# Designing a minibinder against a recombinase zinc beta ribbon protein

The target is a recombinase zinc beta ribbon domain-containing protein from Methylobacteriaceae.

Target sequence: MSAGGKGDAVARVKGDREPVICGVCRRRANTGFGWAGKQGRPVLWLCDSPDCGRVARSVYEMPTIELDEYERRARDAAGERAGAFLDAIGKTDLATLTPEEWATFLQQVVVGFEDELRRMLLARTAPF

Starting binder sequence: PLRLKLSEKAYKILKNLGVTPELIEEDGKVYVKLTKDDDDIIFVRIKDDQIDSDGNVTLTDKQIKRVVEILQ

Backbone model:
């Protein structure tokens, strides 16, 4: 039964629920903003941070090898943040984490990566 | 049919930035494409509450401020 509309209209609305990832910091970017350097090129979608908007051109134009290196550094920095969390709660055995501590540990990895990647890309746009 | 109908304030802000707005439908989604020269193109995703019953599409003040912020 196709009451209330066309199948194409329903399909278009359904796409609104799909995640879009920020091209700078890689967190969810459902703010609906994107940037592209020229017509017909892929869109760099952006989260709601002004910082990610500010460096969008630099990231868009960055060589893949250089961006890959920033991603690896951000991953490693996130690991250090997650390790610092374990240090702060005095635990080294992940099997002893409560469900809440486990969720926080994972959040340190995920948010840490997103934050460190943004920070590094901003610093790259500054000097050095 | 959808059509772009921005406020007079919004059109003035975009004109001062040198930005040309254009309504785009793609893959079942509605965007306003904002082009400054040939090398800055901003896409703003339009939500259902930005489309009135006549199909007029607008941008919120927050979205306009974000466009200004990105282009500065």
């Amino acid at each position: 039964m196709s009451a209330g509309g066309k199948g194409d209209a329903v399909a278009r609305v359904k796409g609104d629920r799909e995640p879009v990832i920020c091209g700078v910091c890689r967190r969810r970017a459902n703010t609906g903003f994107g940037w592209a350097g020229k017509q017909g090129r892929p869109v760099l979608w952006l989260c709601d941070s002004p910082d990610c908007g500010r460096v969008a051109r630099s990231v868009y134009e960055m060589p893949t090898i250089e961006l890959d290196e920033y991603e690896r550094r951000a991953r490693d920095a996130a690991g250090e943040r997650a390790g610092a969390f374990l240090d702060a709660i005095g635990k080294t055995d992940l099997a002893t984490l409560t469900p809440e501590e486990w969720a926080t540990f994972l959040q340190q990895v995920v948010v840490g990566f997103e934050d460190e990647l943004r920070r590094m890309l901003l610093a790259r746009t500054a000097p050095f | 049919p959808l059509r772009l109908k921005l406020s007079e304030k919004a059109y003035k802000i975009l004109k001062n930035l040198g930005v040309t707005p254009e309504l785009i439908e793609e893959d079942g989604k509605v965007y306003v494409k904002l082009t400054k020269d040939d090398d800055d193109i901003i896409f703003v995703r339009i939500k259902d509450d930005q489309i009135d019953s006549d199909g007029n599409v607008t941008l919120t003040d927050k979205q306009i401020k974000r466009v200004v912020e990105i282009l500065q």

All structures and binding effects described here are computed predictions, not laboratory measurements.

## Strand 3 and the binder's loops

Q: What does changing aspartate 38 to leucine, in a binder loop, do?

A: Predicted binding is unchanged, and the starting design remains the parent, the best design so far on which each mutant is built. Either side chain only grazes target Gly37 and Lys38, so leucine probably finds little to bury.

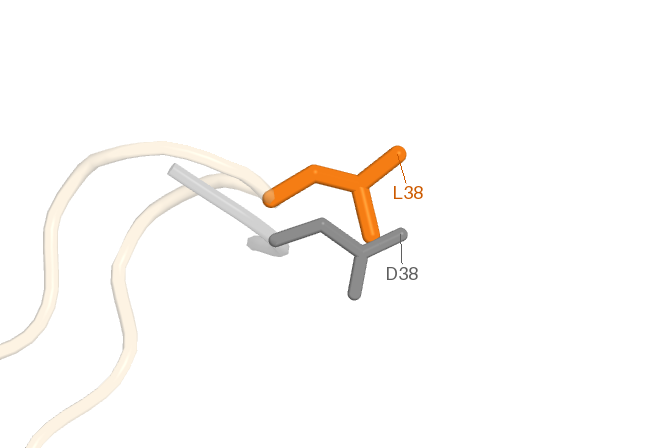
Aspartate 38 to leucine, with the old side chain gray and the new one orange; target residues, blue in other close-ups, are too distant to be drawn. The close-ups each come from a single predicted structure, whose polar contacts are dashed; the text goes by what most predictions agree on, which may be fewer bonds.

Q: What about aspartate 38 to glutamate with phenylalanine 43 to tyrosine, in strand 3?

A: The pair is predicted to be neutral and is not kept. Like phenylalanine, binder Tyr43 forms a backbone hydrogen bond with target Gly34 and rests against target Val43, although the contact with target Trp45 disappears.

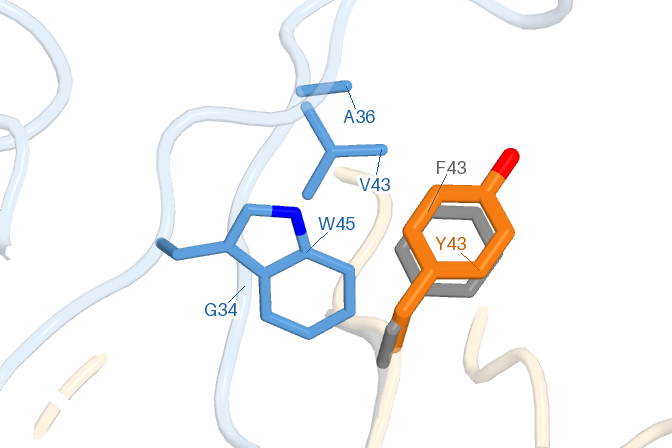
Phenylalanine 43 to tyrosine, with target Gly34, Ala36, Val43 and Trp45.

Q: How does isoleucine 42 to glutamate, in strand 3, fare with glutamate 69 to isoleucine, in helix 2?

A: This mutant is far less likely to bind, by the model, and is discarded. In the parent, Ile42 lies against target Phe33 and Glu69 against target Pro50; the mutant cannot be placed reliably. A charge beside an aromatic ring may be costly, but neither substitution is tested alone.

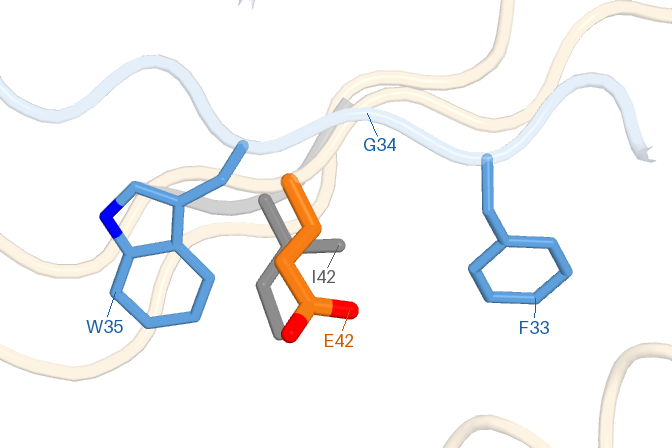
Isoleucine 42 to glutamate, with target Phe33, Gly34 and Trp35.

Q: What follows from aspartate 27 to glutamate, in a loop?

A: Predicted binding is unchanged, so the parent stays. Neither acid makes a lasting contact with the target. Elsewhere, binder Asp40 settles against target Trp35, and binder Asp39 loses its backbone hydrogen bond to target Arg57.

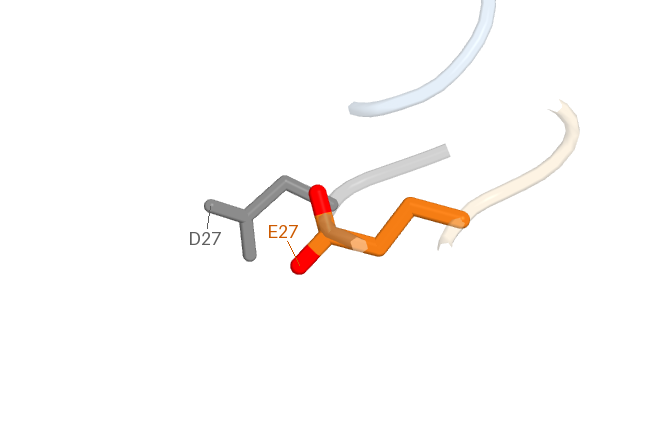
Aspartate 27 to glutamate, with no target residue near enough to show.

Q: What happens with aspartate 40 to glutamate and arginine 45 to histidine, both in strand 3?

A: Together they are predicted to be neutral and are not retained. Binder Glu40 keeps the hydrogen bond to target Trp35 and the salt bridge to target Arg57, and now packs against both. Binder His45 preserves arginine's backbone pairing with target Gly32.

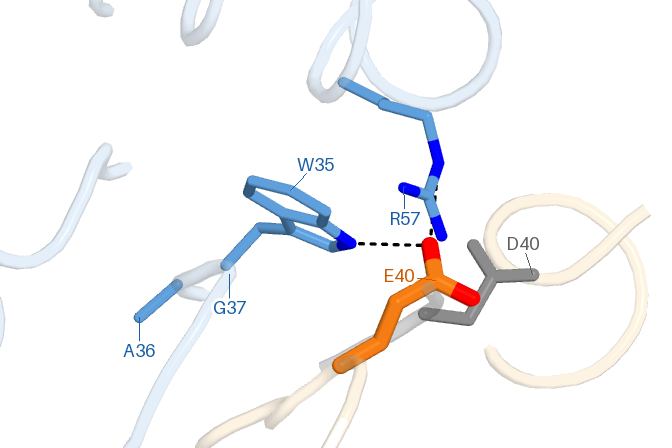
Aspartate 40 to glutamate, with target Trp35, Ala36, Gly37 and Arg57.

Q: And aspartate 40 to glutamate alone?

A: It is predicted to stabilize the complex, and this mutant becomes the parent. The extra methylene plausibly lets Glu40 lie against target Trp35 and Arg57 while keeping its polar bonds. Binder Asp39 also trades its backbone bond to Arg57 for a salt bridge. His45 apparently cancels this benefit in the previous mutant, though its contacts do not show why.

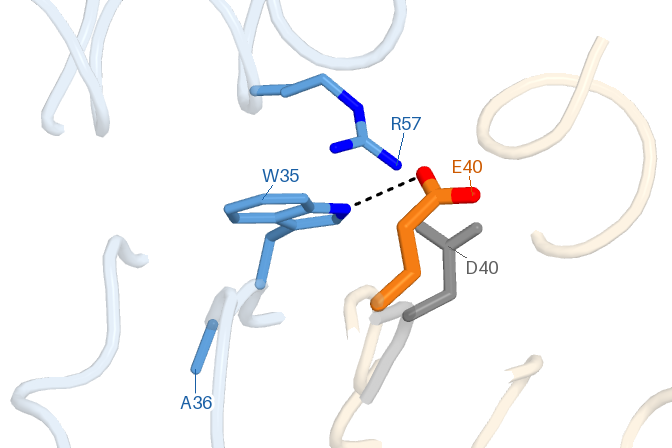
Aspartate 40 to glutamate, with target Trp35, Ala36 and Arg57.

## The middle of strand 3 and the neighbouring helix

Q: What comes of phenylalanine 43 to tyrosine with valine 44 to glycine?

A: Predicted binding is improved, and both substitutions are carried forward. Binder Tyr43 keeps its backbone pairing and its contact with target Val43, but leaves target Trp45 for Val13 and Ala36. Gly44 gives up valine's packing against target Phe33, which binder Val32 now meets, while binder Glu26 and Tyr31 engage target Arg17. Removing a side chain may let the surfaces fit differently, outweighing the loss of Glu40's hydrogen bond, but glycine is not tested alone.

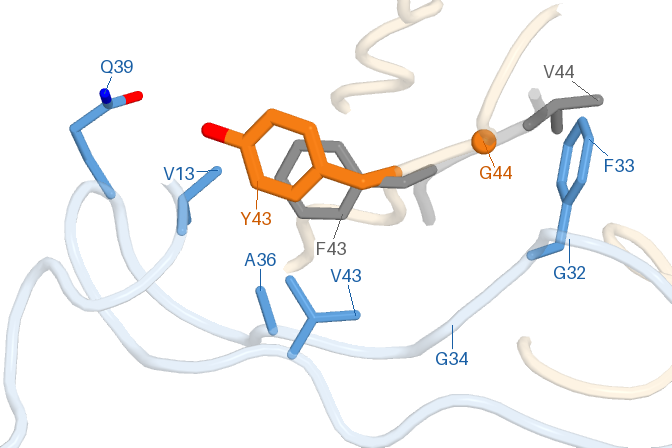
Phenylalanine 43 to tyrosine and valine 44 to glycine, with target residues including Val13, Phe33, Ala36 and Val43.

Q: How does tyrosine 43 to phenylalanine fare with lysine 62 to tyrosine, in helix 2?

A: The mutant is expected to be a much weaker binder and is dropped. Binder Phe43 leaves target Val13 and Ala36 for Trp45, while Tyr62 stays against target Asp48 and adds a hydrogen bond to it. Binder Val32 loses target Phe33, and binder Arg45 loses its salt bridge with target Glu18 and its packing against Pro19.

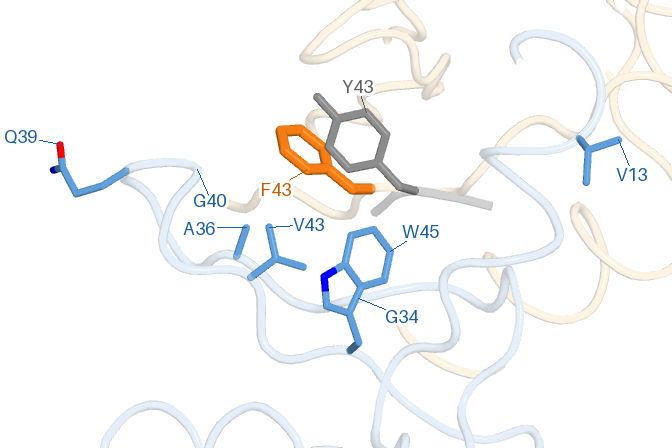
Tyrosine 43 to phenylalanine, with target residues including Val13, Ala36, Val43 and Trp45.

Q: What does tyrosine 43 to phenylalanine do by itself?

A: It is predicted to destabilize the complex greatly, so Tyr43 stays. No dependable bound arrangement emerges. In this parent the hydroxyl seems to matter, perhaps by favoring the ring's position against target Val13 and Ala36.

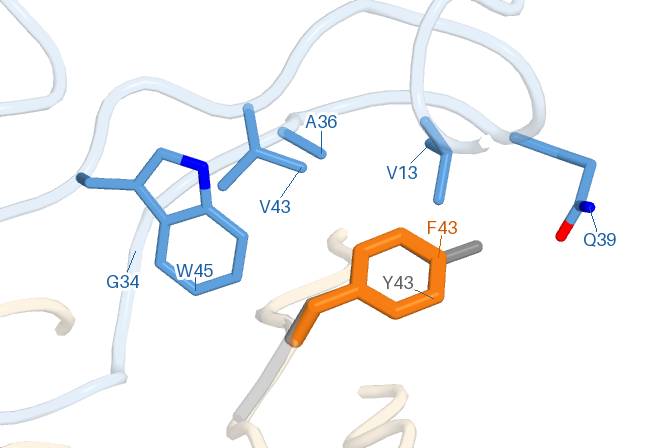
Tyrosine 43 to phenylalanine, overlaid on the parent's pose, near target Val13, Ala36, Val43 and Trp45.

Q: What about isoleucine 41 to valine with tyrosine 43 to leucine, both in strand 3?

A: Predicted binding is sharply reduced, and neither is kept. Both positions retain their backbone hydrogen bonds, but binder Leu43 touches target Trp45 instead of Val13, Ala36 and Val43, and binder Ile42 loses target Trp35. Strand pairing appears insufficient without suitable side-chain packing.

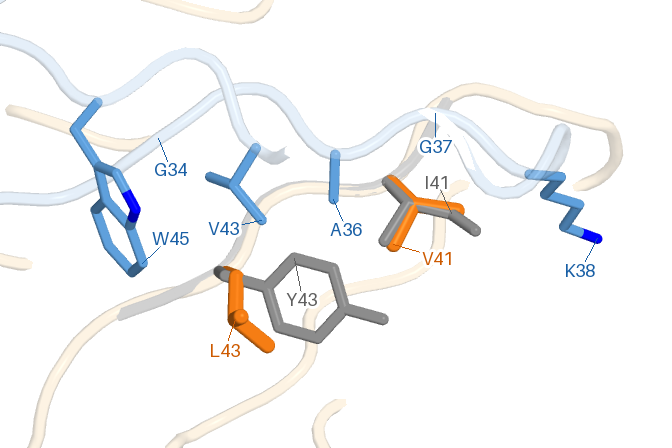
Tyrosine 43 to leucine and isoleucine 41 to valine, with the parent overlaid on the new pose, near target Ala36, Gly37, Val43 and Trp45.

Q: What happens when tyrosine 43 to phenylalanine accompanies arginine 66 to alanine, in helix 2?

A: The combination is predicted to be beneficial and becomes the parent. Binder Phe43 lies against target Arg17 and Val43. Arg66 contacts target Phe33 and the stretch from Leu46 to Ser49, whereas Ala66 sits against target Thr31. Binder Lys62 and Gln63 now reach Thr31 too, and binder Leu59 meets Phe33. Since Phe43 alone is predicted to be very deleterious, Ala66 makes the difference, possibly because its small size lets the helix reseat.

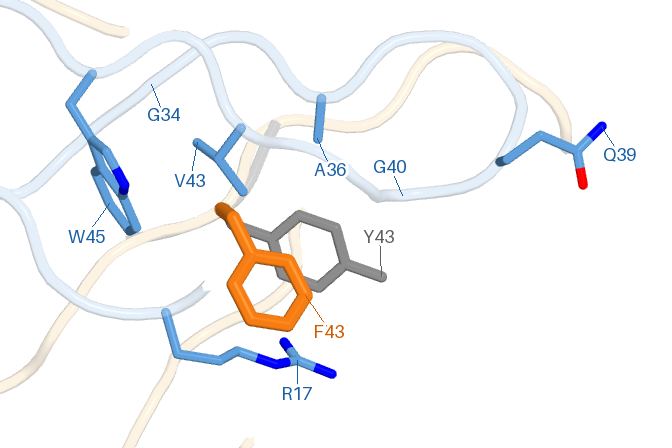
Tyrosine 43 to phenylalanine, with target residues including Arg17, Gly34, Val43 and Trp45.

Q: What follows from phenylalanine 43 to proline with glycine 44 to tyrosine?

A: By the model, this mutant is far less likely to bind, and it is set aside. Its placement is uncertain. Proline lacks the amide hydrogen used in strand pairing and may break the link to target Gly34, while tyrosine may crowd target Gly32, Phe33 and Trp45, which glycine only brushes.

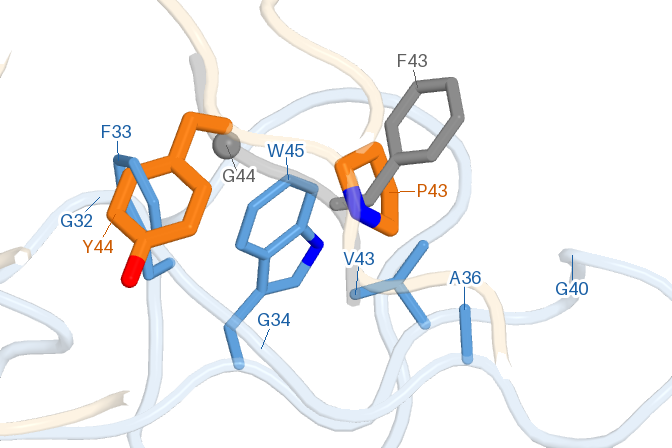
Phenylalanine 43 to proline and glycine 44 to tyrosine, overlaid on the parent's pose, near target Gly32, Phe33, Gly34 and Trp45.

## The C-terminal part of helix 2 and the flanks of strand 3

Q: How do valine 67 to leucine and glutamate 69 to glutamine, both in helix 2, fare?

A: They are predicted to be strongly deleterious, and the parent stands. Binder Leu67 still touches target Phe33, but uncharged Gln69 loses the salt bridge to target Arg54. Binder Leu59 also leaves Phe33. The lost charge, the added bulk or both could be responsible.

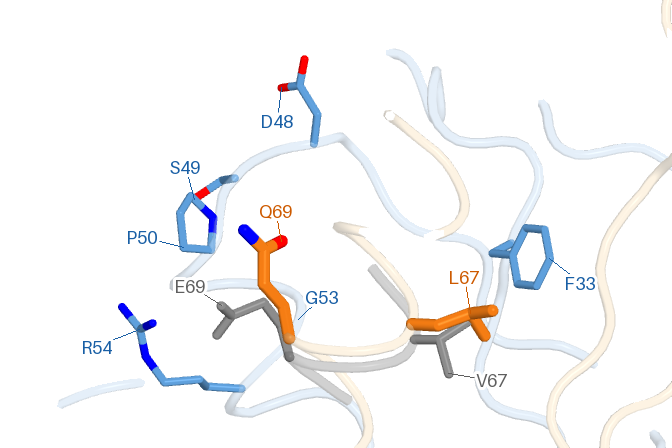
Glutamate 69 to glutamine and valine 67 to leucine, with target residues including Phe33, Pro50, Gly53 and Arg54.

Q: What about glycine 44 to lysine with isoleucine 70 to leucine, in helix 2?

A: The mutant is expected to be a weaker binder and is not kept. Binder Ile70 nestles among target Gly34, Trp35, Leu46 and Gly53, whereas Leu70 reaches Phe33 and Gly53. Binder Lys44 also meets Phe33. The binder shifts and loses its salt bridge to target Arg17, suggesting that one or both new shapes fit poorly.

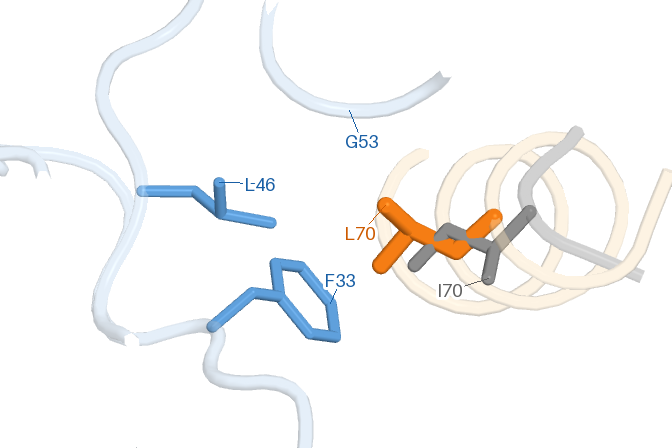
Isoleucine 70 to leucine, with the parent overlaid on the new pose, near target Phe33, Leu46 and Gly53.

Q: What does glutamate 40 to leucine do in strand 3?

A: Predicted binding is reduced, so Glu40 stays. Both side chains lie against target Trp35, though binder Ile41 loses its packing with target Ala36. An acid may better suit the nearby positive charges of target Lys38 and Arg57.

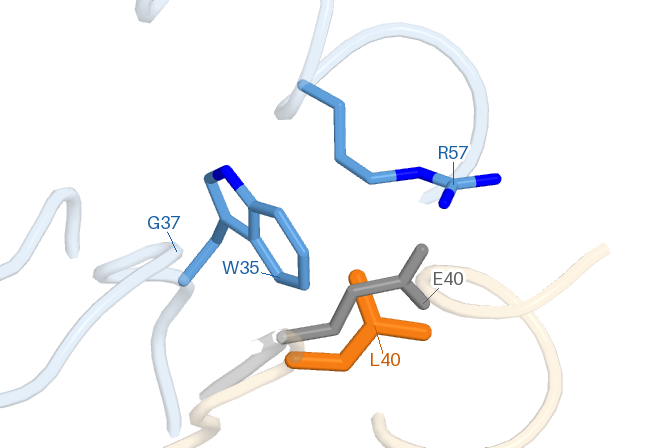
Glutamate 40 to leucine, with target Trp35, Gly37 and Arg57.

Q: What comes of glutamate 26 to tyrosine, in strand 1, with isoleucine 70 to valine?

A: The pair is predicted to destabilize the complex severely and is discarded. The model finds no trustworthy arrangement. Tyrosine cannot replace Glu26's salt bridge to target Arg17, and valine may underfill the space by target Trp35 and Leu46, but the effects cannot be separated.

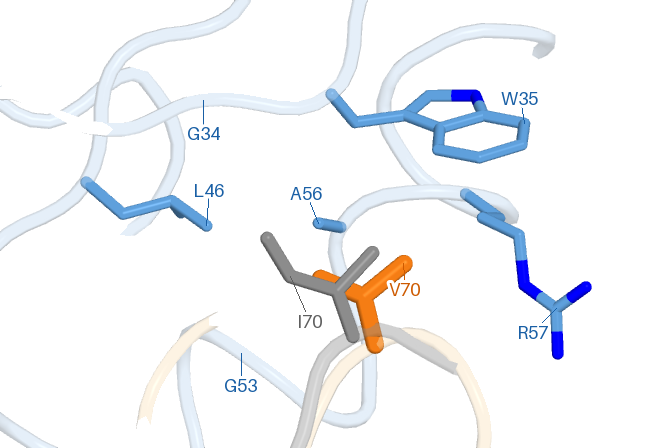
Isoleucine 70 to valine, overlaid on the parent's pose, near target Gly34, Trp35, Leu46 and Gly53.

Q: What happens with arginine 45 to tyrosine and glutamate 69 to methionine?

A: Predicted binding is greatly reduced, and neither is retained. Binder Tyr45 keeps its backbone pairing with target Gly32 but cannot form a salt bridge with target Glu18. Met69 leaves target Arg54 for Asp48. The binder shifts, and its Glu26 and Lys29 lose their salt bridges too, suggesting that charge pairs help position it.

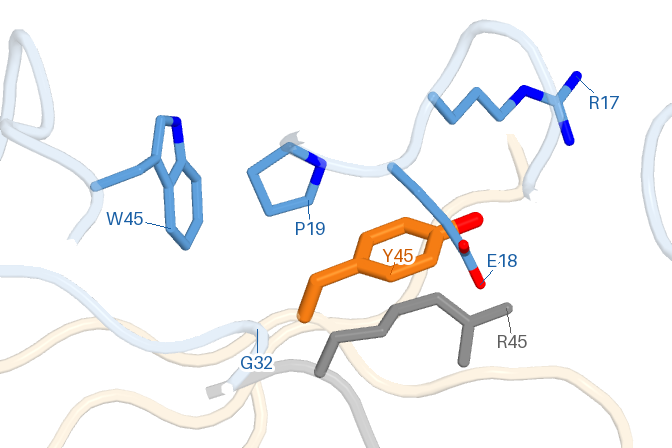
Arginine 45 to tyrosine, with target Arg17, Glu18, Pro19, Gly32 and Trp45.

Q: How does glutamate 40 to aspartate fare with glutamine 72 to methionine, at the C terminus?

A: The pair is predicted to be neutral, so the parent stays. Binder Asp40 still touches target Trp35 and gains a salt bridge to target Lys38, while residue 72 only skims the target either way. Glutamate's earlier advantage may depend on how the binder sits.

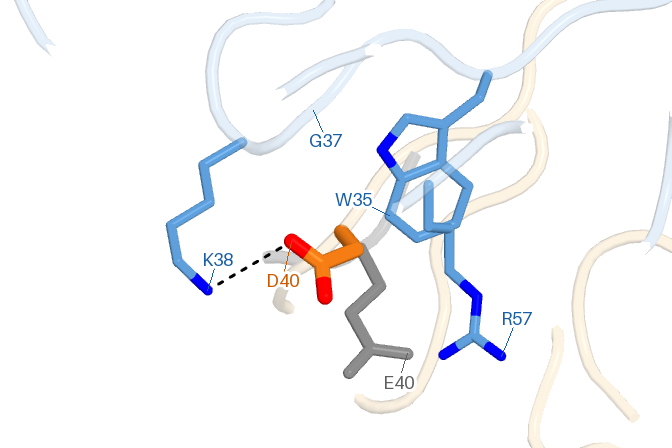
Glutamate 40 to aspartate, with target Trp35, Gly37, Lys38 and Arg57.

Q: What about arginine 45 to tyrosine with glutamine 72 to tyrosine?

A: The mutant is less likely to bind, by the model, and is dropped. Binder Tyr45 offers target Glu18 a hydrogen bond in place of a salt bridge, Tyr72 finds no consistent partner, and binder Lys62 loses its salt bridge to target Asp48. Weaker charge pairing is again a plausible cause.

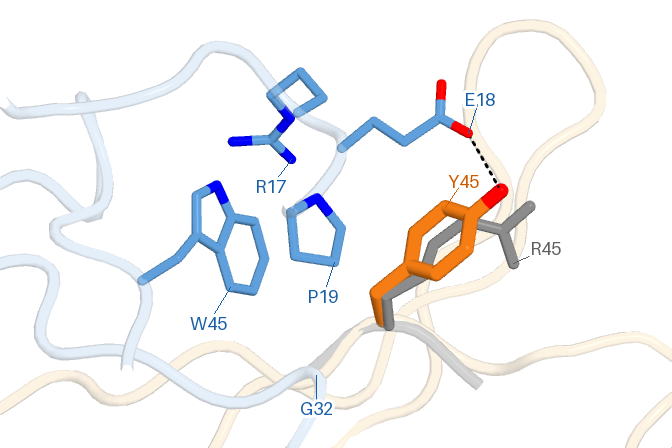
Arginine 45 to tyrosine, with target Arg17, Glu18, Pro19, Gly32 and Trp45.

## The whole interface

The best design carries aspartate 40 to glutamate, valine 44 to glycine and arginine 66 to alanine, with position 43 back at phenylalanine. It is expected to be a much stronger binder than the starting design, and its interface is modelled with confidence.

Final binder sequence: PLRLKLSEKAYKILKNLGVTPELIEEDGKVYVKLTKDDDEIIFGRIKDDQIDSDGNVTLTDKQIKAVVEILQ

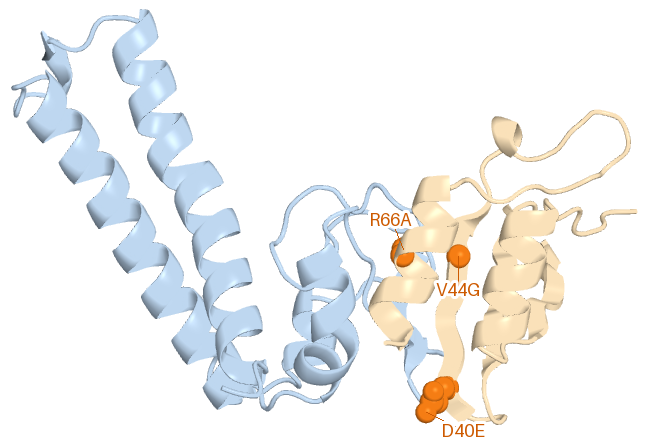
The final complex, with the target pale blue, the binder pale orange and side chains that differ from the start as orange spheres.

The predictions favor a binder strand whose residues 41, 43 and 45 pair with the target backbone between Gly32 and Gly37. Along that strand they favor an acid at 40 and hydrophobic Ile42, both beside target Trp35, and an aromatic ring at 43 against target Val43. The choice of ring depends on context: with Gly44, tyrosine is preferred alongside Arg66, while phenylalanine works alongside Ala66.

Small residues at binder positions 44 and 66 appear to let Val32, Leu59 and Val67 gather around target Phe33, with binder Ile70 against target Trp35 and Leu46. Around this core, the favored design pairs binder Glu26 with target Arg17, binder Lys29 and Arg45 with target Glu18, binder Lys62 with target Asp48, and binder Glu69 with target Arg54.

The predictions argue against leucine at binder position 40. From paired substitutions only, they also caution against a charge at 42, proline or leucine at 43, bulk at 44, reshaping Ile70, and removing the charges at 26, 45 or 69. The substitutions tried at loop positions 27, 38 and 72 show no predicted gain.